# A two-helix minibinder against PhoB

The starting design was a 66-residue minibinder that laid two helices against the phosphate regulon transcriptional regulatory protein PhoB from Bacteroidota. All complexes described here were modeled, and the binding outcomes drawn from them are predictions, not measurements.

Target: MKILLADDEPDVLEFLSFNLAKAGYEVILANNGKEAIELALKSKPYLLVLDVMMPIHDGYVVCQELRKYPEFDTSIIIFLTAKTEDEAQIQAFNLGANDFIQKPVKLNVFLSRIHAIHNQWLKKSEQKILKLKNLELDLEKYSAKLDGIELVLARKEFKLLYLLASTPGKVFDRNQILESIWGDEVIVGERTVDVHVRKLREKVGDSFIKTLKGVGYKFEL

Starting design: HLTKSEQYRELLRKAKDLAIELYNEDKARKDNGEPDPELTRRVQEALDEAQKYYDLYWQARKEEAQ

Structure prediction before any mutation:
């Protein structure tokens, strides 16, 4: 599991990163918000620990920018904040953060939270293969099998199928699907989603993907 | 002329630098099958001191922002 740690105070950054590295984590360091965005897009860390008050781009801006990319939809973002609970917590969660830690950071509490996230990451890594009825999806290989026979899926078709299959019964509207799979790519319309759903149905049959008229699509067992 | 938080930051830097140096030596000895319990104890003492100054730094920063 890769961790990006962002703080504009070099002595604080090195202190925290040293303790994380001592605990066995791979740590990527950023001294400001711009650097944090650039390094995150390059290395794609699962966990980002962001100080709120940084020059150039603060931690909130970093969070907002990264959440625009589908690769960061499942990433864990934690803010380090000196602020009292109220509006700072609400703002953090509204921007898409997963947690916050009040400063000063108590290392034992900090490390315990990192260990819990690492365990969640390990469970997610072990569950890279989804087996649902006669359908098997392998996220690592971008491969799908129906009744043991490998299907030829385009990359976007696989991503769409995996998105829906990862949470059976959940309805995804077209904008959610578009942002998750196409993100900030060249402007594409909502009909792109409908075309990919049709192509998927041609390959996996009509029984897995259900249309909720006027709402969106879901995966049904 | 250093503020209280700047003084604690300097102390944090010194304690952290010592902890890293001792830790690297301690790790190298353990990797070679030659552990030194006194060195391991000194690593922990340096880490505890760094933690102390990290806490004081943030407490002073909080007070200075009021």
């Amino acid at each position: 599991m890769k961790i990006l740690l962002a703080d504009d105070e070099p002595d604080v950054l090195e202190f925290l990163s040293f303790n994380l590295a001592k605990a066995g984590y791979e740590v990527i360091l950023a001294n400001n918000g711009k650097e944090a965005i650039e390094l995150a897009l390059k290395s794609k860390p699962y966990l980002l620990v962001l100080d709120v008050m940084m020059p150039i781009h603060d931690g909130y801006v970093v969070c907002q920018e990264l959440r625009k990319y589908p690769e960061f939809d499942t990433s864990i973002i934690i803010f380090l904040t000196a602020k009292t609970e109220d509006e700072a917590q609400i703002q953090a969660f509204n921007l898409g953060a997963n947690d916050f830690i009040q400063k000063p950071v108590k290392l034992n509490v900090f490390l315990s939270r990192i260990h819990a996230i690492h365990n969640q990451w390990l469970k997610k890594s072990e569950q890279k293969i989804l087996k649902l009825k006669n359908l098997e999806l392998d996220l690592e290989k971008y491969s799908a099998k129906l009744d043991g026979i490998e299907l030829v899926l385009a990359r976007k078709e696989f991503k769409l199928l995996y998105l829906l299959a990862s949470t059976p019964g959940k309805v995804f509207d077209r904008n959610q699907i578009l942002e998750s799979i196409w993100g900030d790519e060249v402007i594409v319309g909502e009909r792109t989603v409908d075309v990919h759903v049709r192509k998927l149905r041609e390959k996996v049959g009509d029984s897995f993907i259900k249309t909720l008229k006027g709402v969106g699509y879901k995966f049904e067992l | 002329h250093l503020t209280k938080s700047e003084q604690y930051r300097e102390l944090l830097r010194k304690a952290k630098d010592l902890a890293i140096e001792l830790y690297n030596e301690d790790k190298a000895r353990k990797d070679n099958g030659e552990p030194d319990p006194e060195l391991t104890r000194r690593v922990q003492e340096a880490l505890d001191e760094a933690q102390k100054y990290y806490d004081l730094y943030w407490q002073a920063r909080k007070e200075e922002a009021q």

The binder's first helix ran along the target helix bearing D11, E14, F15, F18 and K22, with binder R9 and K16 forming salt bridges to target E9 and E14. The second helix also covered F15 and F18 and reached the target loop around P104. Each mutant was compared with the reference, the best design up to that point.

## L12Q

Binder L12, in the first helix, rested against target D11 and F15. The L12Q variant was predicted to lose much of its affinity. It had no reliable placement on the target, possibly because a polar amide was a poor substitute for leucine beside the F15 ring.

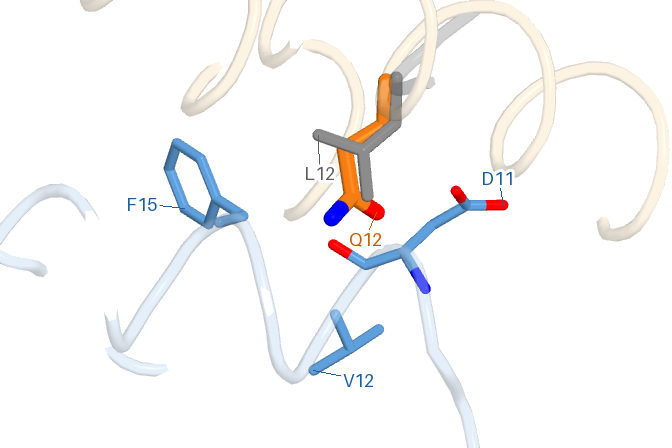
L12Q overlaid on the reference pose near target D11, V12 and F15, with the old side chain gray, the new one orange and target residues blue. The close-ups each come from a single predicted structure, whose polar contacts are dashed; only those that persist from model to model count as bonds in the text.

## E63A

Binder E63, late in the second helix, had no lasting contact with the target. E63A was expected to leave the complex about as strong as before. Alanine stayed clear of the target too, and a new contact between binder W58 and target A82 brought no evident benefit.

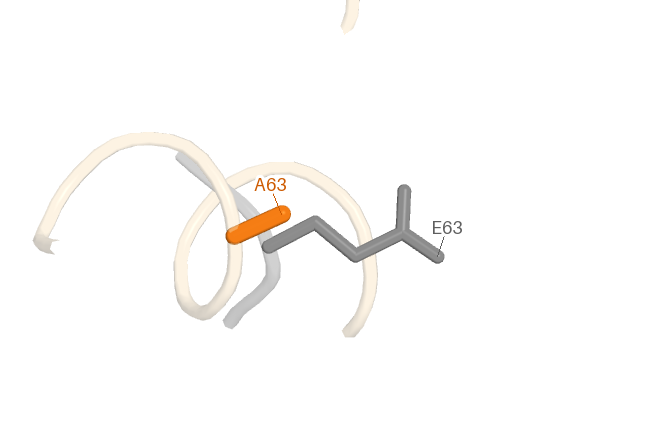
E63A, with no target residue near enough to draw.

## L12Q+K16L+I20P

These binder residues lined the first helix: L12 met target D11 and F15, K16 met both and paired with E14, and I20 lay against E14 and F18. The edits rendered the binder far less potent in the prediction, and its position became uncertain. L12Q had been damaging alone, so the cost of removing the lysine's charge or adding a helix-breaking proline could not be separated out.

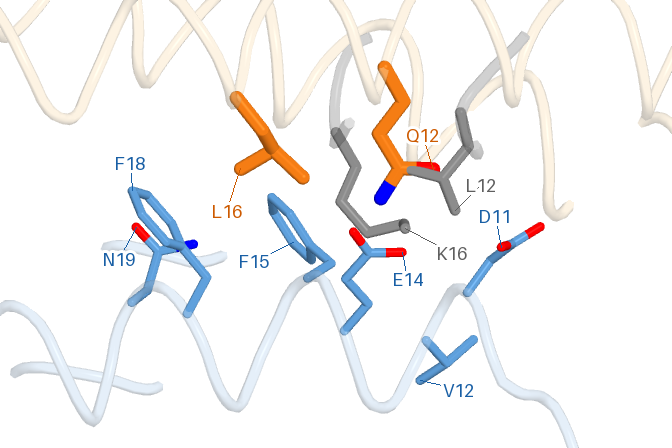
K16L and L12Q with target D11, E14, F15 and F18.

## A19Q+A50R+Y54I

Binder A19 grazed target F18, and A50 sat against F15. Binder Y54 touched target V12, F15, P104 and V105, hydrogen-bonding to the V105 backbone. The computed consequence was greatly weakened binding, without a dependable pose. Longer side chains may have crowded the target's rings, or isoleucine may have left the tyrosine's space unfilled.

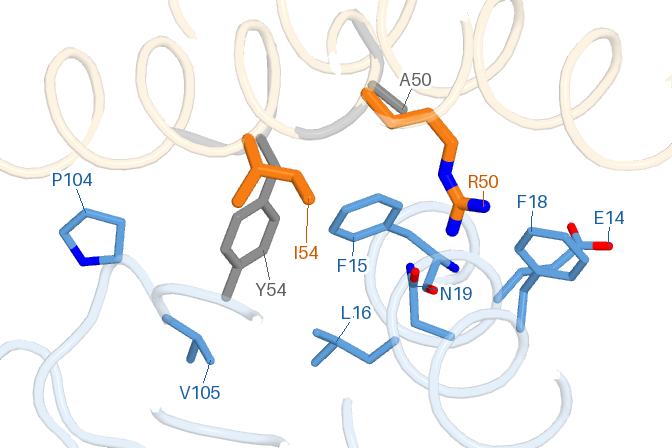
Y54I and A50R overlaid on the reference pose near target F15, F18, P104 and V105.

## L12A+K16N+D17E

Binder L12 and K16 shared target D11 and F15, while K16 attracted target E14 and binder D17 placed a like charge near it. This variant lost predicted affinity and had no well-defined binding mode. Reduced cover over F15 and the missing positive charge were both plausible causes.

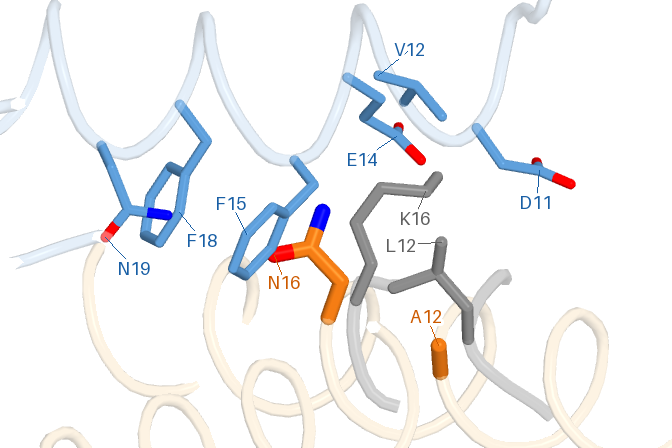
K16N and L12A with target D11, V12, E14 and F15.

## L12S

This mutant changed only the binder leucine that lay on target D11 and F15. L12S was expected to weaken the complex severely. No convincing pose emerged, and together with L12Q this suggested that the position needed a sizable nonpolar side chain.

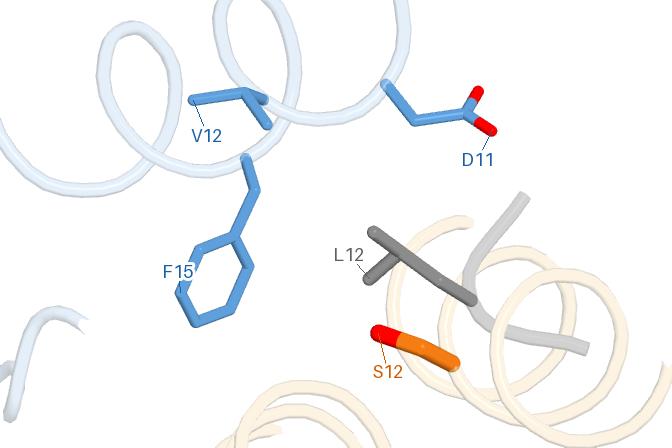
L12S with target D11, V12 and F15.

## Q51F+Y54F+D55W

In the binder's second helix, Q51 contacted target F15 and L107, Y54 spanned V12, F15 and the P104–V105 loop, and D55 brushed that loop. The edits made the binder less potent in the model, leaving its placement unresolved. The added bulk may have been too much beside the loop, though no single edit could be blamed.

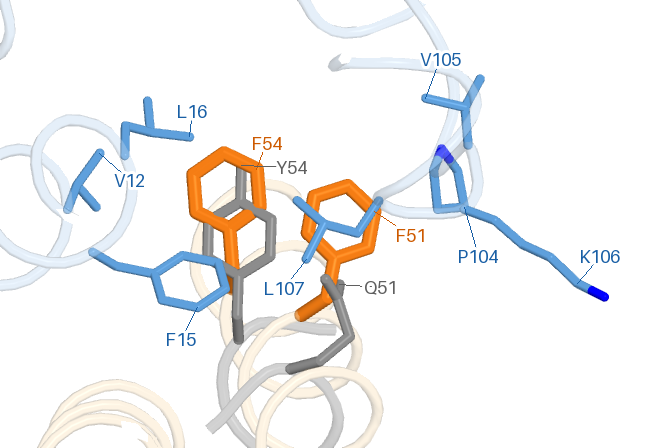
Q51F and Y54F with target V12, F15, P104, V105 and L107.

## D55T

Binder D55 made only glancing contact with target P104 and V105. The predicted consequence of D55T was strengthened binding, and this mutant became the reference. Threonine settled against P104, its methyl group probably suiting the proline ring better than a carboxylate had. Binder W58 also reached target A82, though that contact had brought no gain with E63A.

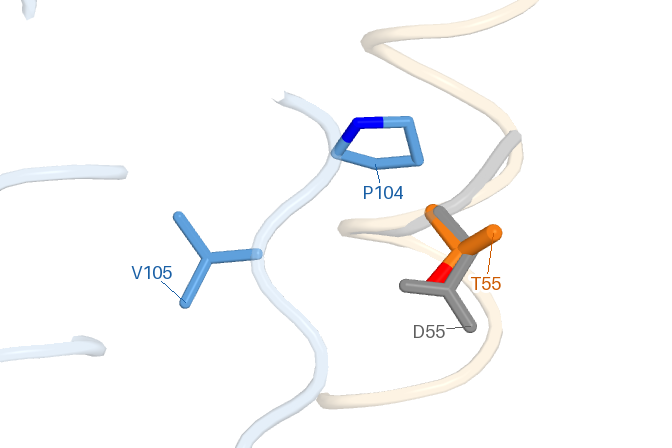
D55T with target P104 and V105.

## K16F

Binder K16 lay across target D11, E14 and F15 and formed a salt bridge with E14. The K16F variant was computed to lose affinity. Phenylalanine touched E14, F15 and F18, while binder R13 left D11 to pair with E14 and binder I20 lost its E14 contact. Binder Y57 and R61 newly engaged target E9, but these gains apparently could not replace a lysine beside the target's acidic residues.

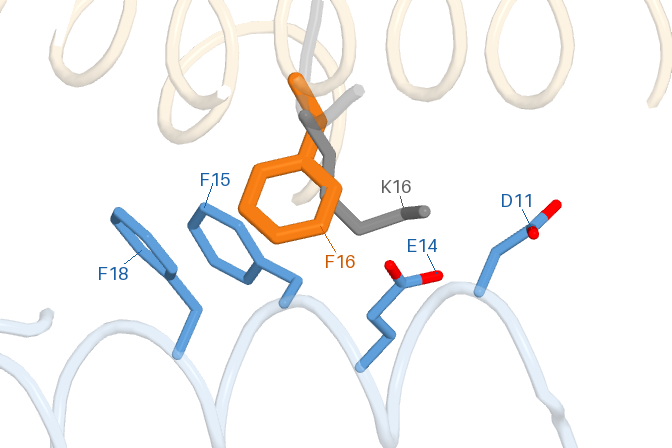
K16F with target D11, E14, F15 and F18.

## I20L+Y23W+R61K

Binder I20 touched target E14 and F18, Y23 touched F18 and K22, and R61 had no persistent partner. The edits were expected to leave binding essentially unchanged, and they were not kept. Leucine retained only F18, tryptophan kept both of the tyrosine's partners, and lysine paired with target E9. Binder A19 and Y57 gained contact with target F18 and E9, respectively. These conservative exchanges seemed tolerated, although gains and losses may have canceled.

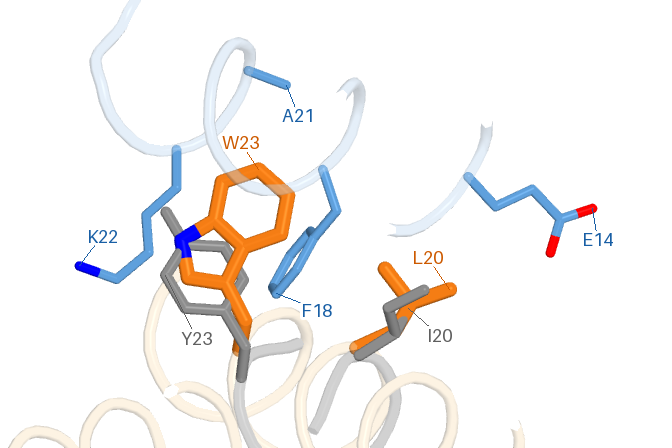
Y23W and I20L with target E14, F18 and K22.

## L12F

The reference still had binder L12 against target D11 and F15. L12F rendered the binder far more potent in the prediction and was carried forward alongside D55T. Phenylalanine kept both contacts and added target V12, suggesting that the larger ring filled a nonpolar patch that leucine had only partly covered.

Elsewhere, binder Y57 and R61 engaged target E9. Binder L47 lost target K22, and binder Y54 lost both F15 and its hydrogen bond to V105, so the predicted gain came despite several losses.

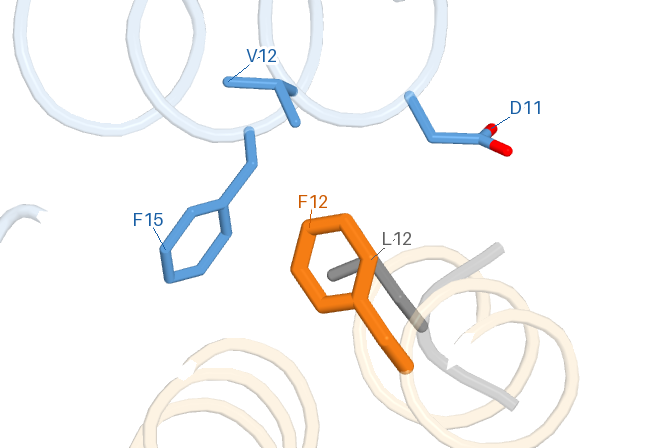
L12F with target D11, V12 and F15.

## K4E+E10L+Q59Y

Binder K4 and E10, in the first helix, and Q59, in the second, all lacked regular contact with the target. The modeled consequence was stronger binding, and all three edits joined the reference. Only the new tyrosine reached the target, lying against P104 as binder T55 lost that contact. Binder R13 formed a salt bridge with target D11, and Y54 recovered its bond to V105. Stacking of tyrosine on proline may have helped, but indirect effects of the other two edits could not be excluded.

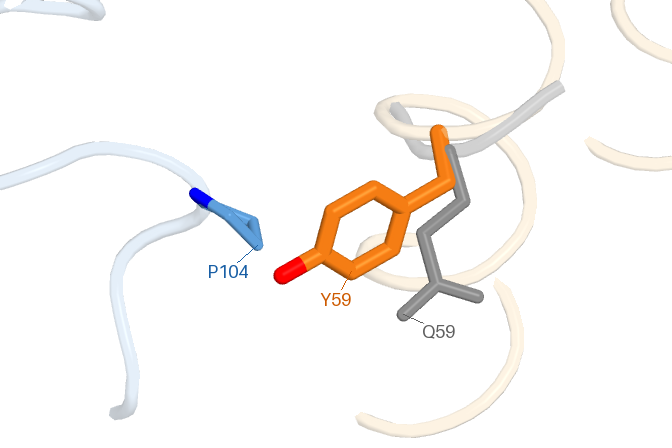
Q59Y with target P104.

## Y54F

Binder Y54 now touched target V12, P104 and V105 and hydrogen-bonded to the V105 backbone. The Y54F variant kept its predicted affinity and was not adopted. Phenylalanine gave up the hydrogen bond and P104 but gained F15, while binder T55 returned to P104. The hydroxyl thus appeared dispensable in this setting.

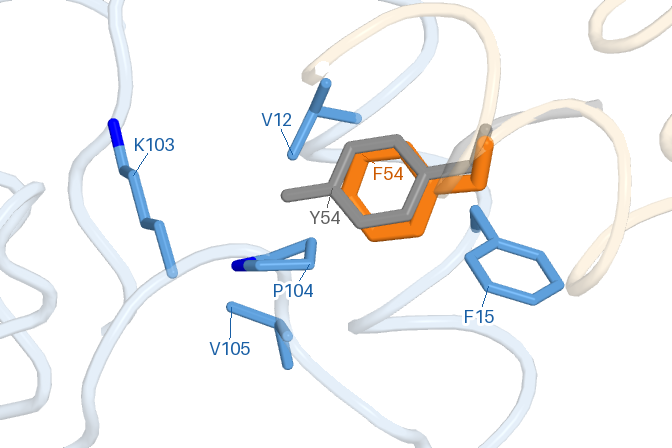
Y54F with target V12, F15, P104 and V105.

## F12M+R13M+A50R

Binder F12 covered target D11, V12 and F15, R13 paired with D11, and A50 sat against F15. The edits were expected to weaken the complex greatly, and the mutant could not be placed with confidence. It lacked a ring and a salt bridge and put a long, charged side chain beside F15. Both mutants containing A50R fared badly, but neither isolated it.

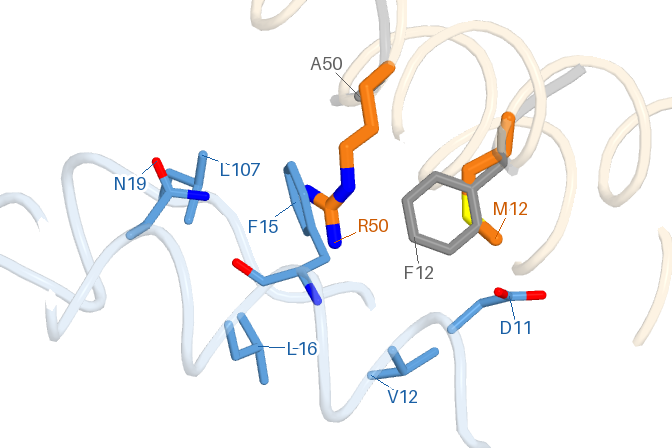
F12M and A50R overlaid on the reference pose near target D11, V12 and F15.

## D17N

Binder D17 held a negative charge near target E14. D17N left the binder about equally potent in the model, so the reference stood. The neutral asparagine only skimmed E14, which suggested that the original repulsion had cost little.

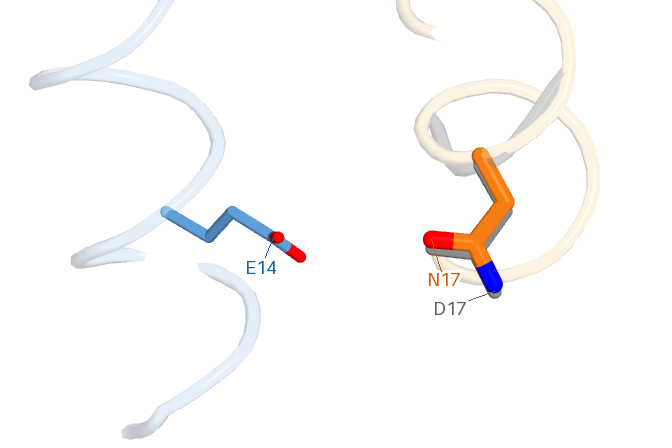
D17N with target E14.

## The final design

The best design carried K4E+E10L+L12F+D55T+Q59Y. It was predicted to bind far better than the start, with a confidently modeled interface.

Final design: HLTESEQYRLLFRKAKDLAIELYNEDKARKDNGEPDPELTRRVQEALDEAQKYYTLYWYARKEEAQ

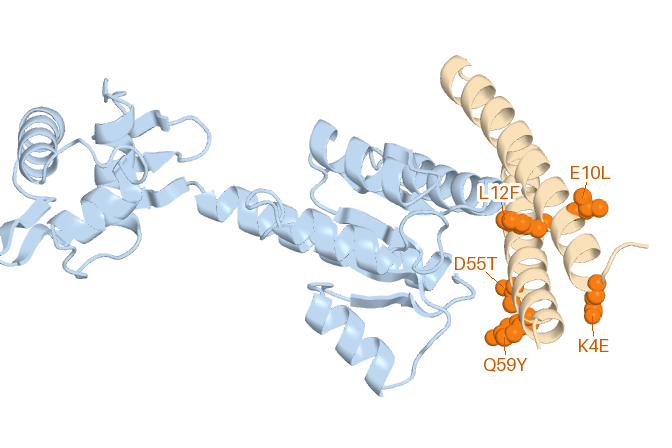
The final complex, with the target pale blue, the binder pale orange and side chains that differ from the start shown as orange spheres.

## What this target wants

The predictions favored thorough nonpolar cover of target V12 and F15. Phenylalanine served best among the residues tried at binder position 12, whereas glutamine and serine were very costly. The small A50 and aromatic residue 54 completed this patch, with tyrosine or phenylalanine acceptable at 54. Nonpolar or aromatic side chains at binder 20, 23 and 47 covered target F18.

Along the target's acidic edge, the favored design placed binder R13 and K16 by D11 and E14, and Y57 and R61 by E9. Lysine outperformed phenylalanine at 16. At the target's P104 loop, threonine was preferred to aspartate at binder 55, and the final design laid W58 and Y59 on the proline while Q51 hydrogen-bonded to the nearby backbone.

The predictions argued against small or polar residues at binder 12 and against losing the charge at 16. Arginine at 50, proline at 20 and added bulk at 51 and 55 also warranted caution, though these were tested only in combinations. Removing the charge at binder 17 or 63 offered no predicted gain.